# Side-chain preferences of a minibinder against a DUF222 protein

The surface that the binder covered was helical and rich in charged side chains, with a tyrosine, a histidine and small alanines offering a patch for nonpolar contact. It belonged to a DUF222 domain-containing protein from Actinomycetota, and the sequence used may represent a single domain.

Target sequence: MDEHARRVCAPLLDAWDDLEQGRATLLDLSRLAEQASEALDNASAPLPQELREAAADLEYARHANEREEHLSAGRRILGPLLIQLES

Starting minibinder, 92 residues: GERRLREALKELRELVENEEETDYRELIKQIFAVIKEFYKSRFRLSEREEEFKAEFRAIADIIDEDPDKVDREVFFAAAREFADLVEERISR

The two are predicted to dock like this:
């Protein structure tokens, strides 16, 4: 796994834990995914695009789902990406 | 992709043109559906489109707190202008 990418995505990983504990929102995670995509360069492809798409999915999910569904939506959108980052 | 973006844009237009029957939360949802499909089609938002996205986030927060504080005329005008910008981008 790319060490630089893991370091850049660390805030997103921390916010994922906060989402599980009810201390963060889908919008918080969306903003952090977007920030990570902007901090990564072409050498990390396709990760920057995957993060941009995840950020957009999270923000849409914030509006398309009831609040009690936000955790399951977050898991669906971010779970695969987080597994990839931790491998 | 571009097909889903065109479909999302068409739905946004229908909501904007049917103003008296359009629920605020439905309009916000469709605006962010268009933005989502924009990114999935590998477009990047321009500075002006980013400004619209920020404005719609602020409006969504107002809707969540007290929808009666939303300026309806301003909201629908912004949504219409945003739809026009997106349509211009995909017409190329």
């Amino acid at each position: 796994m790319d060490e630089h990418a893991r370091r850049v995505c660390a805030p997103l990983l921390d916010a994922w834990d906060d989402l599980e504990q009810g201390r963060a929102t889908l919008l918080d995670l969306s903003r952090l995914a977007e920030q990570a995509s902007e901090a990564l360069d072409n050498a990390s492809a396709p990760l920057p695009q995957e993060l941009r798409e995840a950020a957009a999915d999270l923000e849409y999910a914030r509006h398309a789902n009831e609040r009690e569904e936000h955790l399951s939506a977050g898991r669906r959108i971010l779970g695969p990406l987080l597994i990839q980052l931790e491998s | 992709g571009e097909r889903r973006l065109r479909e999302a844009l068409k739905e946004l237009r229908e909501l904007v043109e049917n103003e008296e029957e359009t629920d605020y939360r439905e309009l916000i949802k469709q605006i962010f559906a268009v933005i989502k499909e924009f990114y999935k089609s590998r477009f990047r938002l321009s500075e002006r489109e980013e400004e619209f996205k920020a404005e719609f986030r602020a409006i969504a927060d107002i809707i969540d707190e007290d929808p009666d504080k939303v300026d309806r005329e301003v909201f629908f005008a912004a949504a219409r202008e945003f739809a026009d910008l997106v349509e211009e981008r995909i017409s190329r």

All structures and binding effects described here were computed, and none was measured. In the starting model, the binder's second helix lay along the target from Gln49 to Ala64, the following loop reached target Gln49 and Arg52, and the third helix faced target Arg31, Glu34, Glu59 and Arg62. Each candidate was made from the best design so far, the incumbent, and compared with it.

## Charges on the third helix and around the loop

The first candidate carried R57Q. Binder Arg57 formed salt bridges with target Glu34 and Glu59, while lying near the like-charged Arg31. With this mutation, the target was predicted to find the binder a looser partner. Gln57 hydrogen-bonded to Glu59, which probably did not make up for the lost ion pairs, and binder Tyr39 lost its contacts with target Gln49 and Arg52. The starting design was kept.

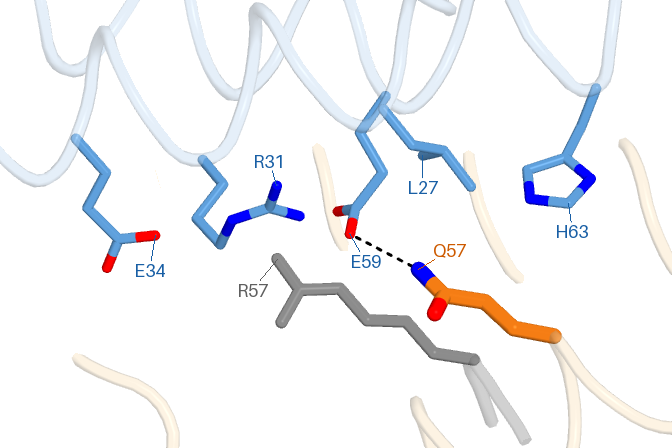
R57Q is shown with the old side chain in gray, the new one in orange, and target Leu27, Arg31, Glu34, Glu59 and His63 in blue. Each close-up shows one of several predicted models, with close polar atoms joined by dashes; the text follows the consensus of the predictions, so the two can differ.

Y39R+R44K was examined next. Binder Tyr39 rested against target Arg52 and Ala56 and made a backbone hydrogen bond to Gln49, while binder Arg44 lay against Arg52. Predicted binding was diminished, and the pair was dropped. Arg39 gained a salt bridge to target Glu34 but placed positive charge beside Arg52, and Lys44 made no lasting contact. Either change could have been responsible.

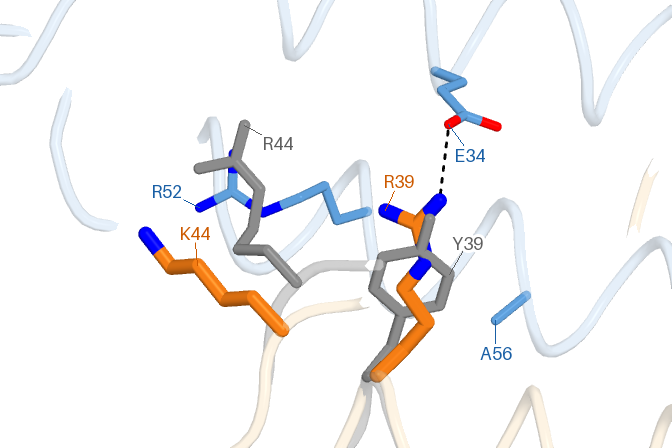
Y39R+R44K is shown with target Glu34, Arg52 and Ala56.

E50K reversed the charge of binder Glu50, which sat close to target Glu34. The variant gained predicted affinity and became the incumbent. Lys50 had no stable partner on the target, so the benefit probably came from relieving repulsion between the carboxylates.

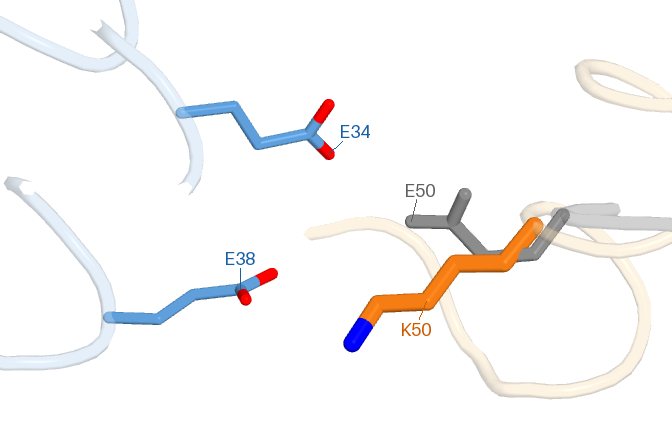
E50K is shown with target Glu34 and Glu38.

R57Q was then tried alongside Lys50, a background in which binder Arg57 touched target Leu27, paired with Glu59 and remained near Arg31. The target was again expected to find this a looser partner, and the mutation was discarded. Gln57 kept the Leu27 contact and hydrogen-bonded to target His63, while binder Lys53 switched from Glu34 to Glu59. A neutral amide apparently served this acidic region less well.

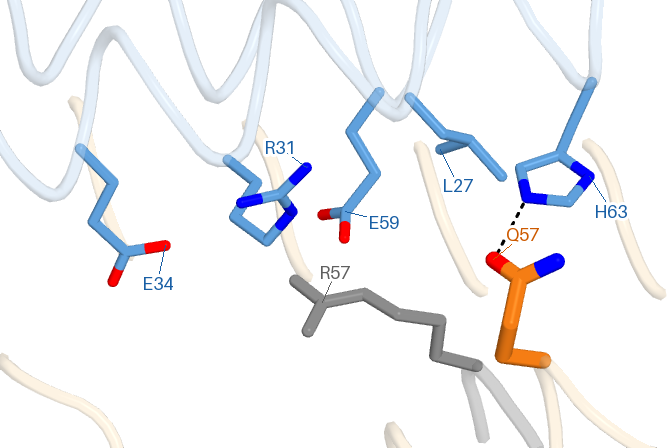
R57Q is shown among target Leu27, Arg31, Glu34, Glu59 and His63.

## The surface around target Arg62 and His63

A60I enlarged binder Ala60, which only grazed target Arg62 and His63. Modelled binding was diminished, so alanine stayed. Ile60 settled against His63, but the salt bridge between binder Asp61 and target Arg62 disappeared, suggesting that the branched side chain disturbed its neighbour.

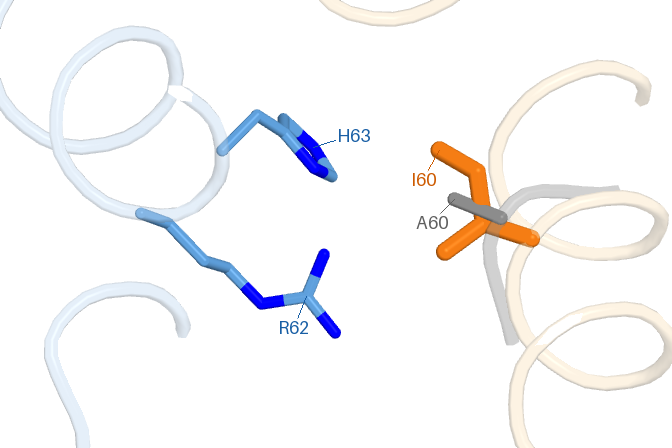
A60I is shown beside target Arg62 and His63.

R57Y put an aromatic ring in place of the binder arginine that contacted target Leu27 and Glu59. This variant suffered a large loss of predicted affinity and was set aside. No reliable binding arrangement emerged, so contacts could not explain the result, although the missing positive charge was a plausible contributor.

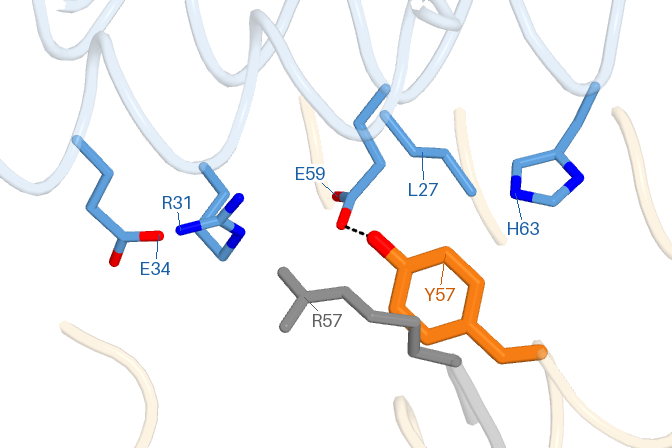
R57Y is shown with target Leu27, Arg31, Glu34, Glu59 and His63.

D61N neutralized binder Asp61, a salt-bridge partner of target Arg62. The target was predicted to find this an essentially unchanged partner, and the incumbent stood. Asn61 hydrogen-bonded to the same arginine, implying that a formal charge was dispensable here.

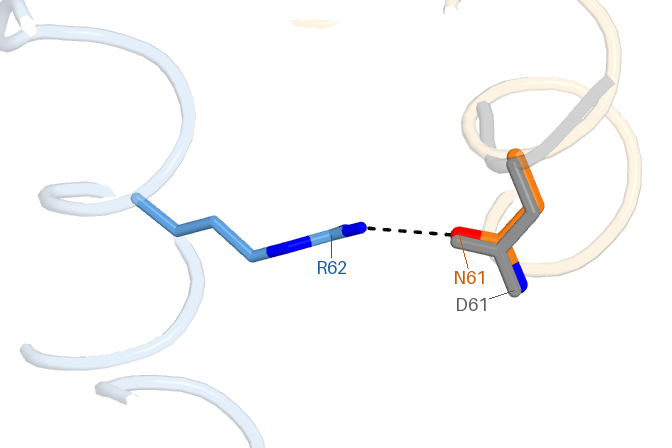
D61N is shown next to target Arg62.

In R42L+D61Y, the residues replaced were binder Arg42, which leaned on target Gln49, and Asp61, which paired with target Arg62. Computed binding was greatly diminished, and neither mutation was retained. The binder could not be placed with confidence, leaving both the cause and each mutation's share unresolved.

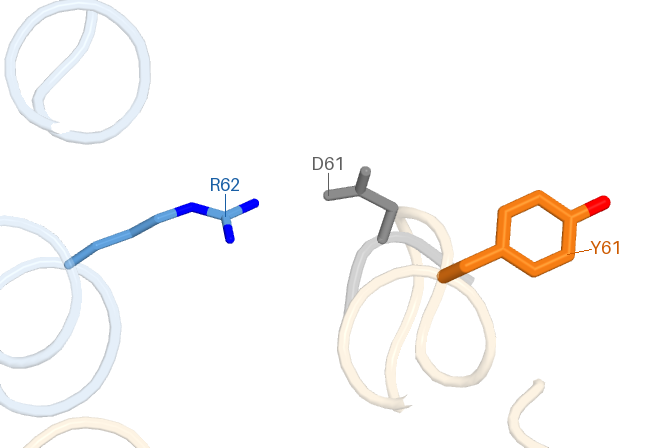
D61Y is shown near target Arg62, with the variant laid onto the earlier design's pose.

A33L+D61L changed binder Ala33, which touched target Tyr60, together with the Asp61 that bridged to target Arg62. The variant gained predicted affinity, and both leucines entered the incumbent. Leu33 lay against Tyr60, Leu61 merely brushed target Leu27, Arg31 and Arg62, and binder Lys36 acquired a salt bridge to target Asp57. Fuller coverage of the tyrosine ring may have helped, but neither mutation was tested alone.

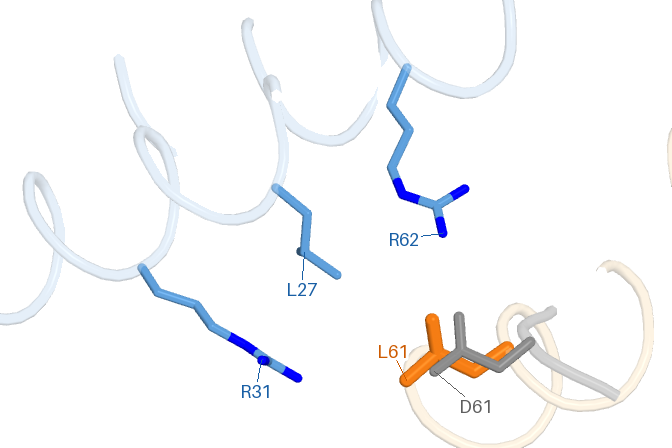
D61L is shown with target Leu27, Arg31 and Arg62.

A60D introduced an acid at binder Ala60, now in only marginal contact with target His63. The target was expected to find the result a looser partner, so it was not adopted. Asp60 formed a salt bridge with target Arg62, but binder Phe32 lost contact with target Tyr60, as did binder Arg57 with target Leu27. Like isoleucine, aspartate seemed to gain a local interaction at the expense of others.

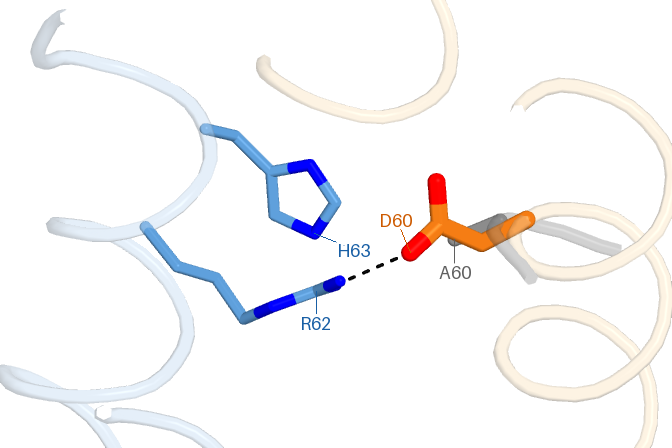
A60D is shown beside target Arg62 and His63.

## The second helix and its target face

F32G+R44Y altered binder Phe32, nestled among target Glu59, Tyr60 and His63, and binder Arg44, which adjoined target Arg52. Predicted binding was sharply diminished, and the candidate was rejected. It yielded no trustworthy model of the complex. Glycine removes the ring and tends to destabilize helices, a likely cost that could not be separated from the loop mutation.

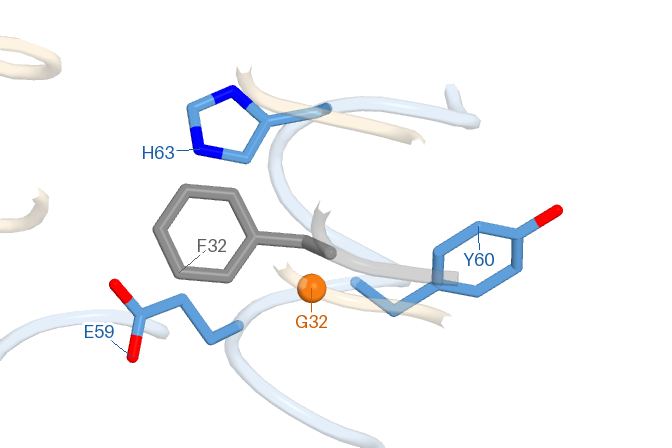
F32G is shown with target Glu59, Tyr60 and His63.

Y39I replaced the binder tyrosine that lay against target Arg52 and Ala56 and hydrogen-bonded through the backbone to Gln49. The variant gained computed affinity and became the incumbent. Ile39 preserved the backbone bond and the Arg52 contact, and touched target Glu53 instead of Ala56. A compact, uncharged side chain may have fitted better against the aliphatic portions of these charged residues.

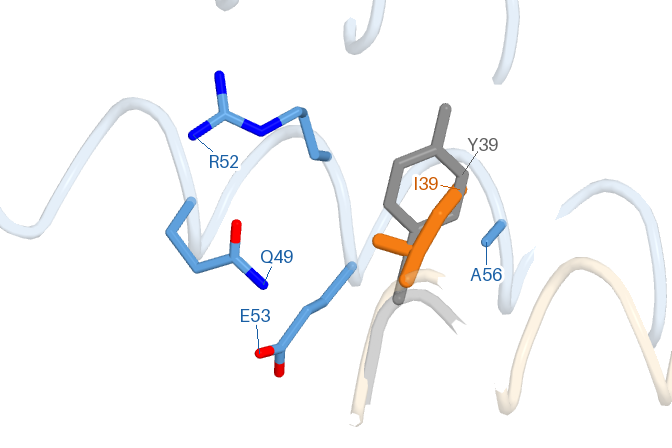
Y39I is shown with target Gln49, Arg52, Glu53 and Ala56.

K40R substituted another base for binder Lys40, which rested on target Glu53 and formed salt bridges with Glu53 and Asp57. The target was predicted to find it much the same partner, and lysine remained. Arg40 reproduced those interactions, which probably explained the lack of change.

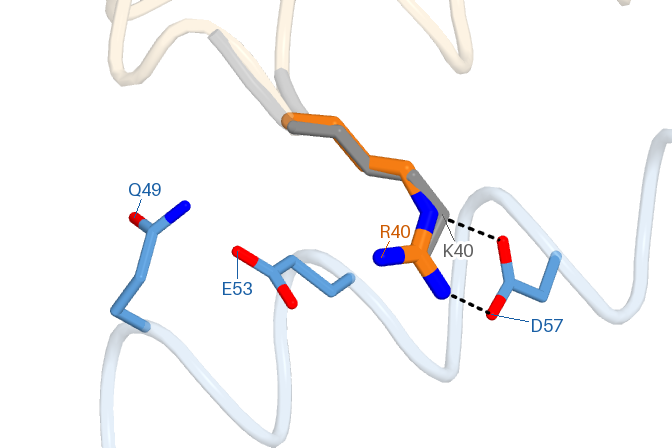
K40R is shown with target Gln49, Glu53 and Asp57.

K40F removed the charge through which that lysine paired with target Glu53 and Asp57. Modelled binding was essentially unaffected, and the incumbent was kept. Phe40 lay against both acids without salt bridges. Ion pairs compete with solvation by water, and these were perhaps worth no more than the packing that replaced them.

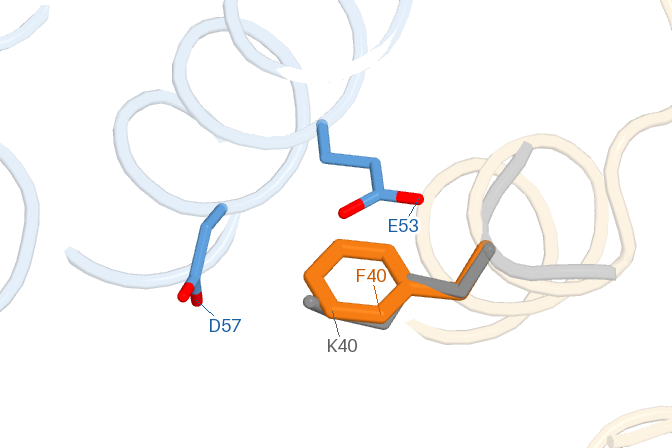
K40F is shown beside target Glu53 and Asp57.

## Contacts across both helices and the loop

K29L+R57Y changed binder Lys29, which ran along target Tyr60, His63 and Ala64, and Arg57, which now touched target Leu27 and bridged to both Glu34 and Glu59. The variant lost much of its predicted affinity and was discarded. Leu29 no longer reached Tyr60, nor did binder Phe32. Tyr57 contacted Leu27 and His63 but formed no salt bridges, a likely cost given the result for R57Y alone.

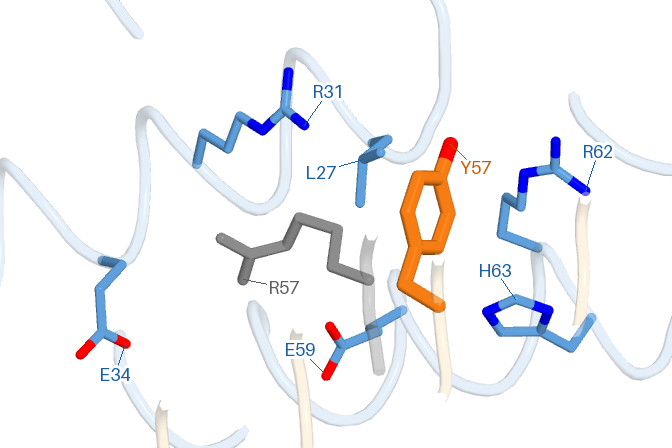
R57Y is shown with target Leu27, Arg31, Glu34, Glu59, Arg62 and His63.

R44D+R57Y combined the same replacement of the bridging Arg57 with a charge reversal at binder Arg44, next to target Arg52. The target was expected to find this a far looser partner, and the incumbent stood. Asp44 scarcely reached Arg52 despite its complementary charge, and Tyr57 again lay against target Leu27 and His63. A new salt bridge from binder Lys53 to target Glu59 apparently could not compensate.

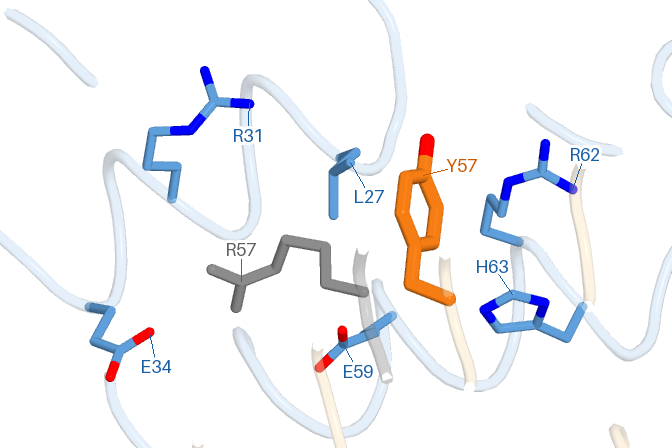
R57Y is shown among target Leu27, Arg31, Glu34, Glu59, Arg62 and His63.

F32L+I39M exchanged nonpolar residues at binder Phe32, against target Glu59, Tyr60 and His63, and at Ile39, against target Arg52 and Glu53. Computed binding was greatly diminished, and the pair was dropped. Leu32 kept the same neighbours, whereas Met39 lost Glu53. Binder Lys40 also lost its salt bridge to Glu53, and binder Arg42 and Arg57 parted from target Gln49 and Leu27, respectively. Side-chain shape seemed to matter at one or both mutated positions.

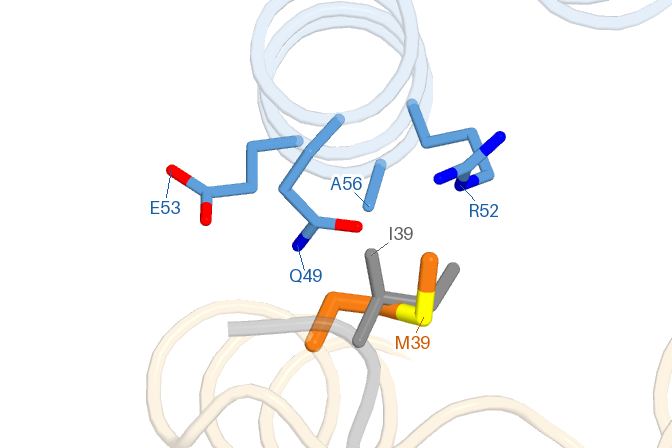
I39M is shown with target Gln49, Arg52, Glu53 and Ala56.

R42K shortened the binder loop residue that touched target Gln49. The variant roughly kept its predicted affinity and did not displace the incumbent. Lys42 retained that contact and added a salt bridge to target Glu53, again suggesting that ion pairs with this glutamate brought little net benefit.

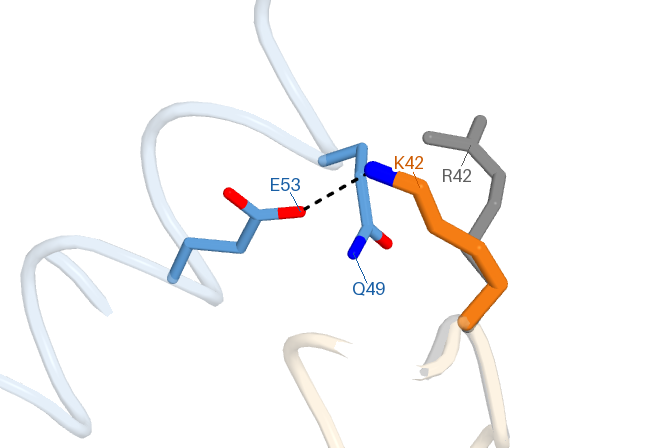
R42K is shown with target Gln49 and Glu53.

K40Y+L61F placed rings at binder Lys40, paired with target Glu53 and Asp57, and at Leu61, which just skimmed target Arg62. The target was predicted to find this a virtually unchanged partner, so neither was carried forward. Tyr40 rested on both acids and hydrogen-bonded to Asp57, and Phe61 reached target Leu27, while binder Arg57 lost its salt bridge to target Glu34. Gains and losses may have cancelled.

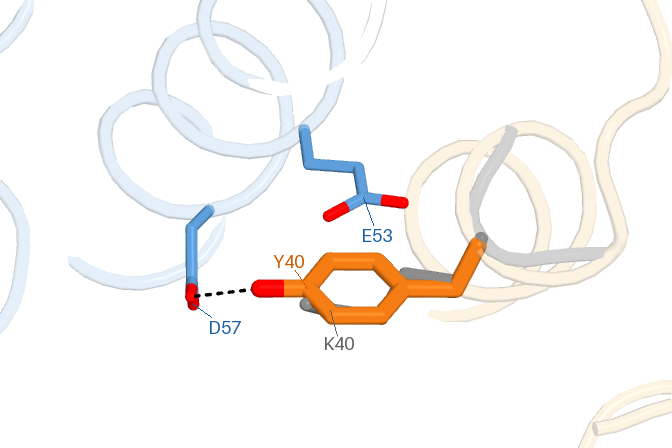
K40Y is shown beside target Glu53 and Asp57.

## The interface as a whole

The best design carried A33L+Y39I+E50K+D61L. Its predicted binding was far better than that of the starting design, and its interface was modelled with confidence.

Final sequence: GERRLREALKELRELVENEEETDYRELIKQIFLVIKEFIKSRFRLSEREKEFKAEFRAIALIIDEDPDKVDREVFFAAAREFADLVEERISR

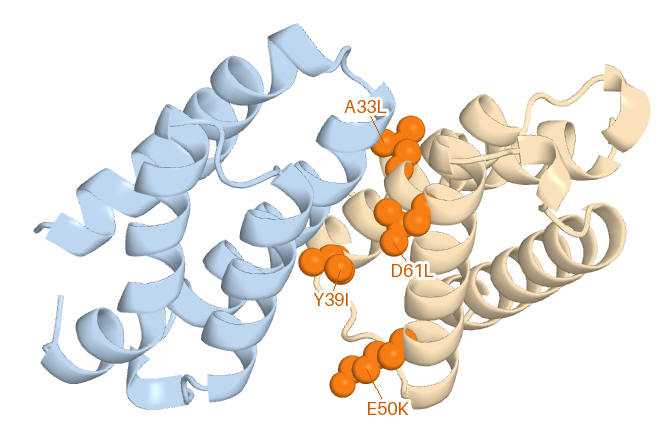
The final complex is shown with the target in pale blue, the binder in pale orange, and the side chains that differ from the start as orange spheres.

The predictions favored a second helix that covered target Tyr60 and His63 with Ile28, Lys29, Phe32 and Leu33, while Lys36 paired with target Asp57. They supported keeping phenylalanine at binder position 32, although it was only ever replaced alongside another mutation. Isoleucine was preferred to tyrosine at 39, and leucines at 33 and 61 were favored as a pair. On the third helix, the preferred pattern was positive charge facing target Glu34 and Glu59: arginine at 57, accompanied by Lys53, and lysine rather than glutamate at 50. Binder Asp64 supplied a salt bridge to target Arg62 but was never varied.

Binder position 40 accepted basic or aromatic side chains, 42 accepted either lysine or arginine, and 61 did not need an acid. The predictions argued against replacing Arg57 with glutamine or tyrosine, enlarging Ala60, or leaving an acid at position 50 near target Glu34. Overall, they favored shape-matched nonpolar contacts along the second helix and complementary charge along the third, without additions that displaced existing contacts.